Nanobody changes against a RelE/ParE family toxin

The target is a type II toxin-antitoxin system RelE/ParE family toxin from Alphaproteobacteria: MPHRVIYQPKAEDDLQKIITYIIERSGSAETAYQYVDRIKVFCDSFVTFPRRGTKRDDLRPGLRITNFERRVTIAFTVVNEIIFIARIFYAGRDVDRYFYEPLNDSEHDG

The starting binder is a nanobody, numbered sequentially along its chain: QVQLVESGGGLVQPGRSLRLSCAASGYLFFIYEFAWYRQAPGKQRELVASITSSGNTNYADSVKGRFTISRDNGKNTVYLQMNSLKPEDTAVYYCNVNAGRYWGQGTQVTVSS

Backbone model:
Amino acid sequence: MPHRVIYQPKAEDDLQKIITYIIERSGSAETAYQYVDRIKVFCDSFVTFPRRGTKRDDLRPGLRITNFERRVTIAFTVVNEIIFIARIFYAGRDVDRYFYEPLNDSEHDG
Amino acid sequence: QVQLVESGGGLVQPGRSLRLSCAASGYLFFIYEFAWYRQAPGKQRELVASITSSGNTNYADSVKGRFTISRDNGKNTVYLQMNSLKPEDTAVYYCNVNAGRYWGQGTQVTVSS
Repeated sequence: MPHRVIYQPKAEDDLQKIITYIIERSGSAETAYQYVDRIKVFCDSFVTFPRRGTKRDDLRPGLRITNFERRVTIAFTVVNEIIFIARIFYAGRDVDRYFYEPLNDSEHDG
Repeated sequence: QVQLVESGGGLVQPGRSLRLSCAASGYLFFIYEFAWYRQAPGKQRELVASITSSGNTNYADSVKGRFTISRDNGKNTVYLQMNSLKPEDTAVYYCNVNAGRYWGQGTQVTVSS
């Protein structure tokens, strides 16, 4: 049974962007902390429910995708009783776009 | 990114105690798994203790029962309480996040008569 949750580098970056966004819009670090804490509590629950969400082996072997409060998509894997949080997508963005090797080539999505 | 600053090292006699601190910057302290590693002269860096974001701990056999890792999310700080210190505990102690992603600069612990 998994007992550890590890945020991979891209997921850390994803969280930092969410934090920065909330601070900029609300003027409040406390508001940002409260929101990301709810995301963390949700991710901690994967220890109990490691098979939740939808399998997306087509994107990455062993990958699972699930939603938090409709606005956040969590991508994770389970390896040797460890939950690896691969990505945390905000605002319902298309997951497929974020698993390409990025070139930063042009467009921002709305 | 996170900056890690260790403190609390020093020279102590065998049998005494020290408490190491690792202060972490940024907003993501609460998601991190922390570990203390140590490196004695001429030896490879070795894991001493780790603590998950949920508070679960793990220890090297050589320090079990003597060392305690803990975290204080309110202060963004991780501690290593080192009791019953032995000369073989002499090393530079490093704070680490997420299995080697971020490292502190280290704090020297010397245990000698």

Every structure and outcome here comes from computation, and none from measurement.

True or false: the CDR1 change L28M barely alters predicted binding? False; it deteriorates. Leucine rests against the target's helical residues E12 and L15, while the mutant cannot be placed reliably, so contacts offer no explanation. Like any change that brings no gain, it is dropped, and the starting nanobody remains our working design.

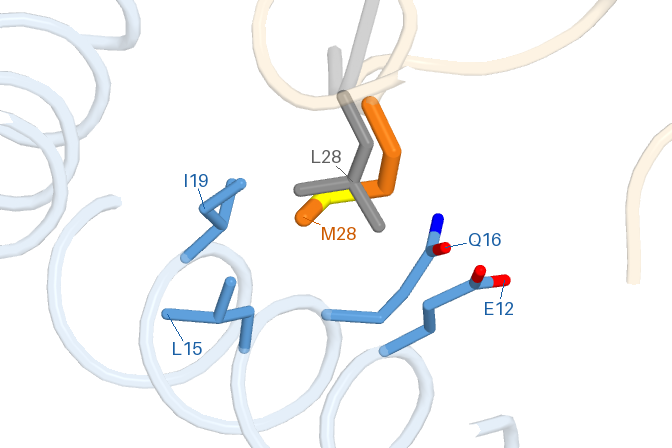
L28M near target E12, L15, Q16 and I19, with the old side chain gray, the new one orange and target residues blue. In every panel, a dashed line is a polar contact in that particular model; some don't hold up in repeat predictions, and the text doesn't count them.

Does S54Y, in CDR2, improve or worsen predicted binding? It worsens it. Serine only grazes target D44. Tyrosine hydrogen-bonds to the backbone of target H3 and leans on V47, while binder F30 gains target Y33. These added contacts leave the decline unexplained.

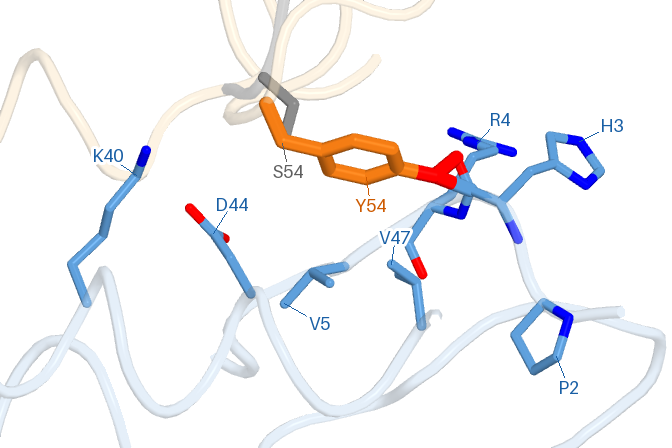
S54Y near target H3, D44 and V47.

Would F30D, in CDR1, raise, lower or preserve modelled binding? It lowers it sharply. Phenylalanine lies against target V36 and K40; with aspartate, no dependable pose emerges. A small charged group is probably a poor substitute for a ring covering nonpolar surface.

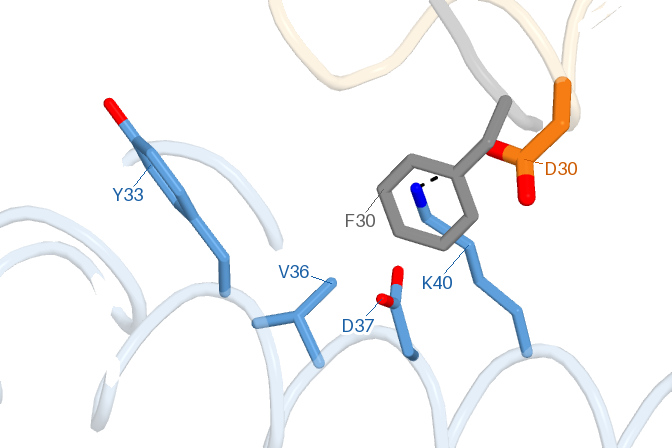
F30D near target Y33, V36, D37 and K40.

Suppose the CDR1 mutant Y27N and the working design are expected to bind about equally: true or false? False; the mutant is predicted to bind better. Tyrosine touches target I19, I23 and Y33. Asparagine keeps Y33 and hydrogen-bonds to both it and Q16, which suggests that a compact amide suits these polar partners. Binder L28 also gains target Q16, although binder R101 loses its salt bridge to E12. Y27N joins the working design.

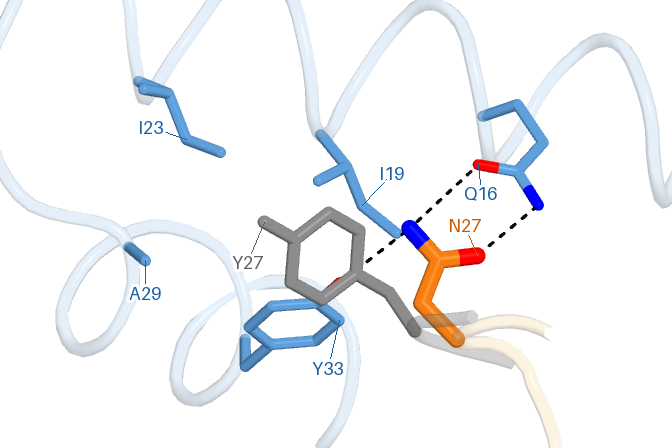
Y27N near target Q16, I19, I23 and Y33.

Is it true that I31V, in CDR1, hardly affects computed binding? No; it deteriorates greatly. Isoleucine nestles among target Y7, L15 and K40. Valine, one carbon shorter, no longer reaches L15 and probably leaves the space underfilled.

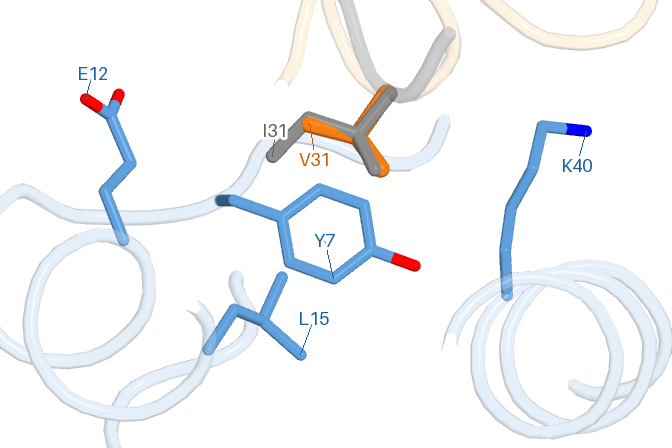
I31V near target Y7, L15 and K40.

Can you tell whether R101N, in CDR3, helps or hurts predicted binding? Neither; it looks neutral. Both side chains touch target P9, and asparagine adds a hydrogen bond to the backbone of target Y7. The position seems to tolerate either, and arginine stays.

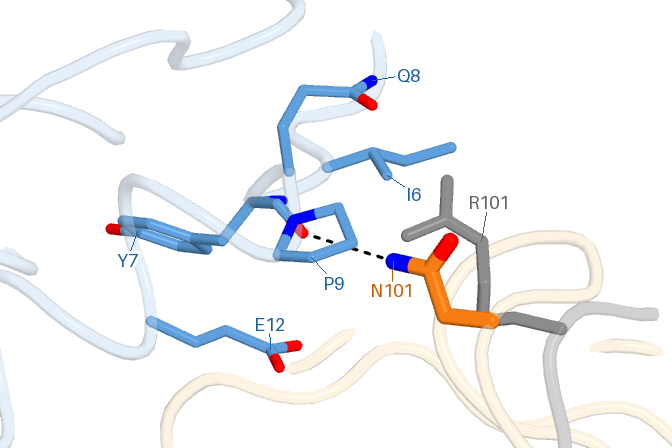
R101N near target Y7, P9 and E12.

Does S53L, in CDR2, raise, lower or preserve expected binding? It lowers it. The serine's backbone hydrogen-bonds to target K40. Leucine instead meets target Y33 and V36 in a different pose, perhaps because the original arrangement cannot accommodate it.

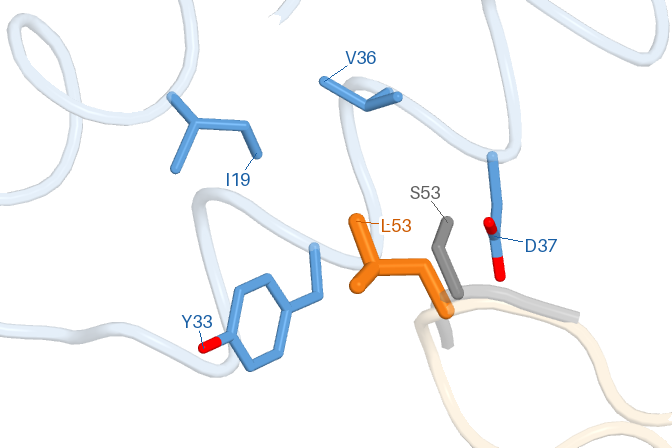
S53L near target Y33 and V36, with the old binder laid onto the new pose.

The claim is that S53R binds about as well as the working design: true or false? False; it is predicted to bind far worse. Serine's backbone bond to target K40 gives way to no trustworthy pose at all. Bulk, and a positive charge beside that lysine, are plausible causes.

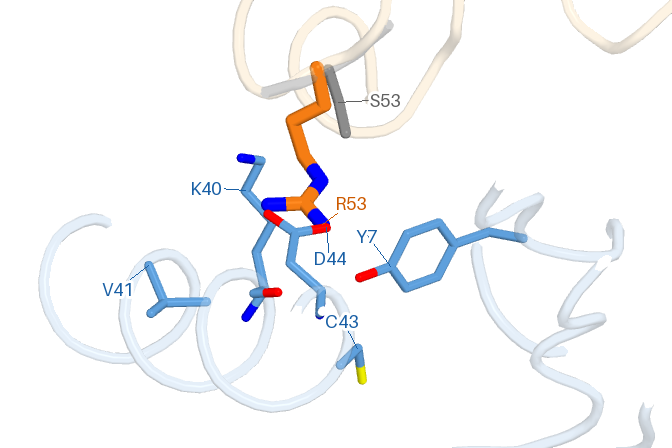
S53R near target K40 and D44, laid onto the earlier design's pose.

True or false: I31E makes little difference to modelled binding? False; it deteriorates severely. The complex can no longer be modelled with confidence. Glutamate presumably brings charge where isoleucine fits against target Y7, L15 and the hydrocarbon stem of K40.

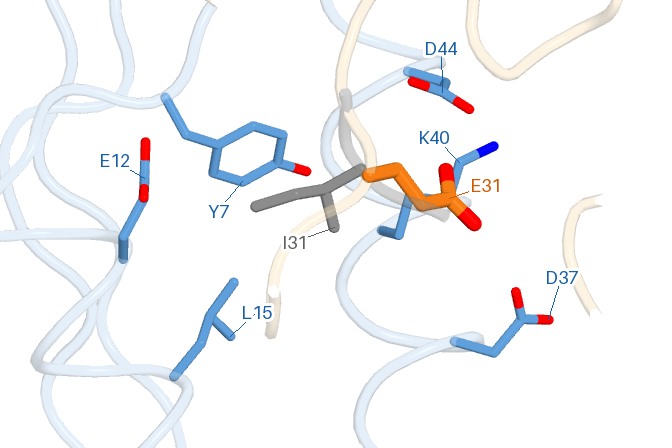
I31E near target Y7, E12, L15 and K40, laid onto the earlier design's pose.

Will F30L improve or worsen predicted binding? It worsens it greatly. Phenylalanine now spans target V36, D37 and K40, whereas leucine touches only Y33. Binder N27 also loses its hold on target Y33, and binder Y32 comes away from E12. Hydrophobicity alone seems insufficient; the broad ring probably helps seat the loop.

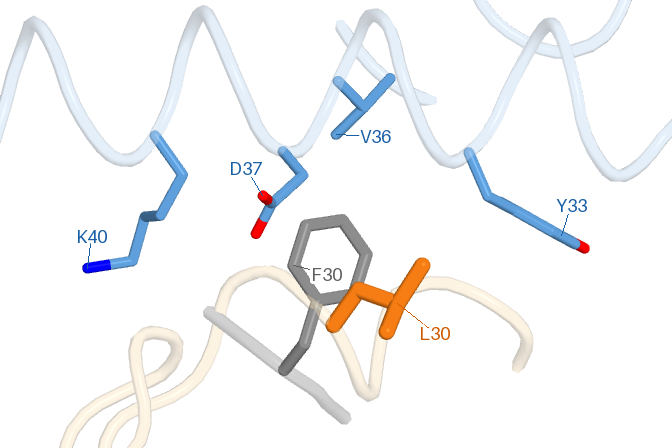
F30L near target Y33, V36, D37 and K40.

Does I31F raise, lower or preserve computed binding? It lowers it. The ring keeps isoleucine's target partners, Y7, L15 and K40, and adds V36, while binder F30 gains I19 and binder A99 gains I6. But binder N27 loses its hydrogen bonds to target Q16 and Y33. The extra bulk may displace the loop, so this site appears particular about size.

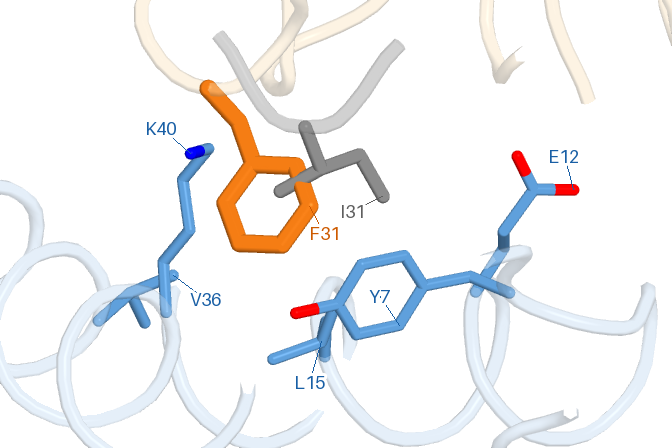
I31F near target Y7, L15, V36 and K40.

The CDR1 mutant E33Y should match the working design: true or false? False; it is predicted to bind much worse. Glutamate forms a salt bridge with R4 on a target strand, and the tyrosine mutant has no reliable pose. That charge pair likely helps anchor the nanobody.

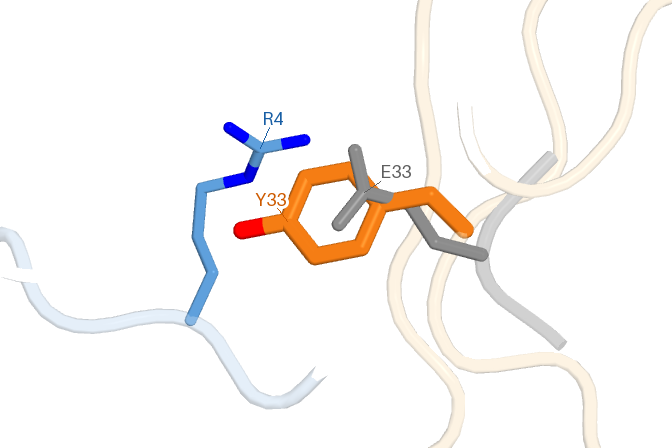
E33Y near target R4, laid onto the earlier design's pose.

Is it true that S53N leaves predicted binding nearly unchanged? No; it deteriorates. Asparagine still touches target K40, but the backbone hydrogen bond is gone. Even a modest enlargement may disturb this part of CDR2.

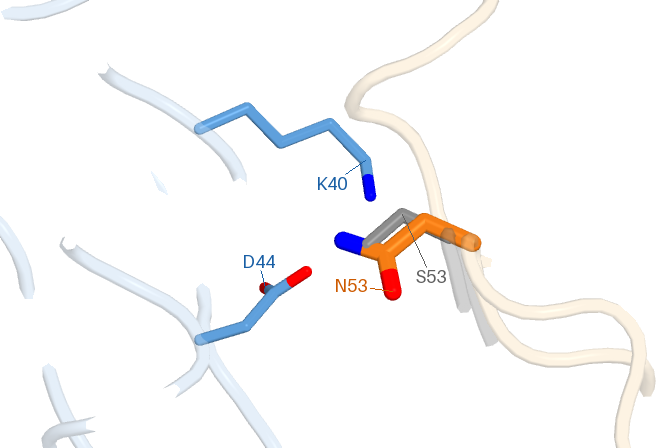
S53N near target K40 and D44.

And does S53D improve or worsen modelled binding? It worsens it greatly. The pose changes, and in place of serine's backbone bond, aspartate forms a salt bridge with target K40 while approaching the like-charged D37. Repulsion may contribute, but with every replacement here faring worse, small size is the likelier common requirement.

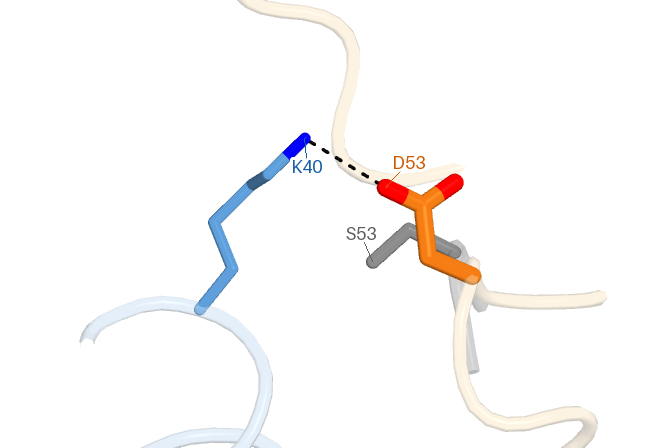
S53D near target K40, with the old binder laid onto the new pose.

Would Y102K, in CDR3, raise, lower or preserve predicted binding? It raises it. Tyrosine by now only brushes target E12, and lysine makes no lasting contact. The benefit may be indirect, since neighboring binder R101 recovers its salt bridge to E12, and added positive charge could suit that acidic partner. Y102K is carried forward.

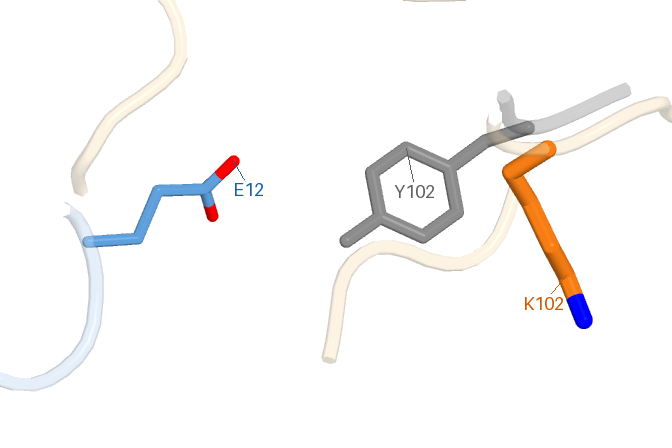
Y102K near target E12.

Next, K102W binds about as well as this new working design: true or false? False; it is expected to bind worse. Tryptophan skims target E12, where lysine had no steady contact. Binder S53 regains its backbone bond to K40, but binder Y32 loses a hydrogen bond to E12. An aromatic ring here may interfere with the neighbors that engage E12.

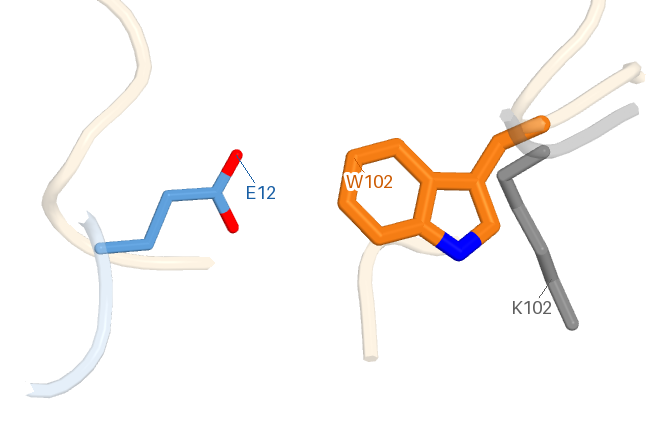
K102W near target E12.

True or false: L28M, made on the present working design, changes computed binding very little? False; it improves. Leucine lies against target E12 and Q16, and methionine against E12 and L15. Binder F30 gains target Y33, binder E33 settles against R4, and binder I31 trades K40 for E12. Flexible methionine may let the loop fit better. The same change hurt the starting nanobody, so its value appears to depend on N27, K102 or both. We keep it.

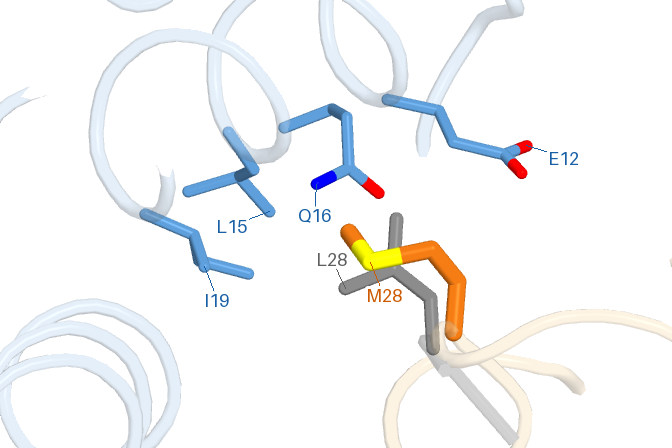
L28M near target E12, L15, Q16 and I19.

Does Y32F, in CDR1, improve or worsen predicted binding? It worsens it greatly. The ring still meets target E12, but without the hydroxyl their hydrogen bond disappears. Binder I31 slips from E12 to K40, and binder N98 loses target I6 and the backbone of Y7. Binder M28 gains target Q16 and I19, evidently without compensating. The hydroxyl probably helps hold the interface in register.

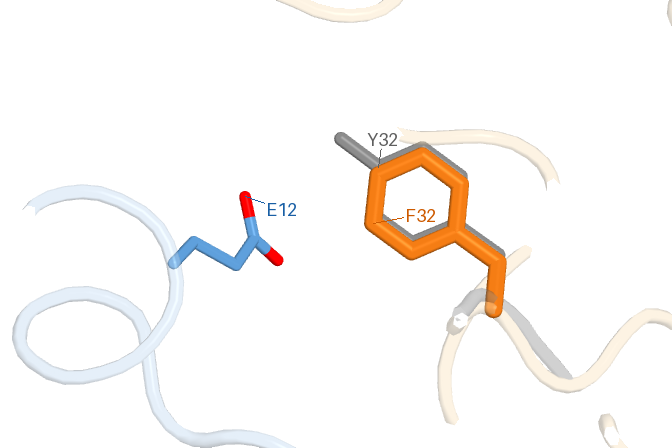
Y32F near target E12.

The best design overall carries Y27N, L28M and Y102K, has a confidently modelled interface, and is predicted to bind far better than the start: QVQLVESGGGLVQPGRSLRLSCAASGNMFFIYEFAWYRQAPGKQRELVASITSSGNTNYADSVKGRFTISRDNGKNTVYLQMNSLKPEDTAVYYCNVNAGRKWGQGTQVTVSS

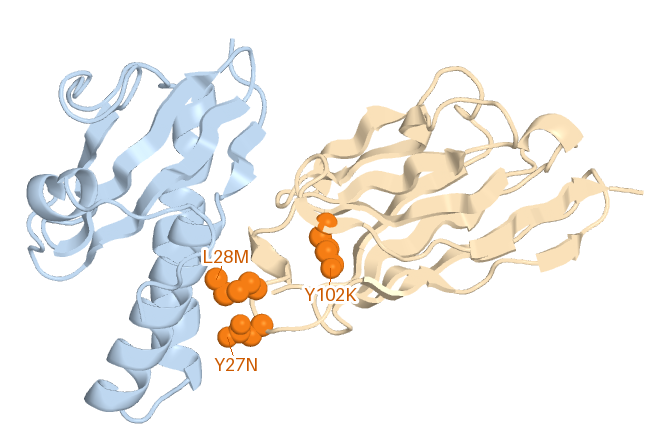
The final complex, with the target pale blue, the binder pale orange and side chains that differ from the start as orange spheres.

So what does this target want? The predictions favor an interface carried mainly by CDR1. On the binder, they favor phenylalanine at 30 against target Y33, V36 and K40, and isoleucine at 31 against Y7, E12 and L15. Polar partners accompany this core: asparagine at 27 for target Q16 and Y33, tyrosine at 32 for E12, and glutamate at 33 for R4. Methionine at 28 is favored only alongside the other retained changes.

Beyond CDR1, the modelled nanobody rests T52 on target R4, hydrogen-bonds S54 to D44, and sets N98 against I6 and the backbone of Y7. The predictions prefer small serines at binder positions 53 and 54, accept arginine or asparagine at 101 beside target P9, and favor lysine over an aromatic at 102. They argue against acidic residues at 30 or 31, shrinking either side chain, enlarging 31 or 53, and removing the hydroxyl at 32 or the charge at 33. Throughout, they favor a good fit over simply adding contacts.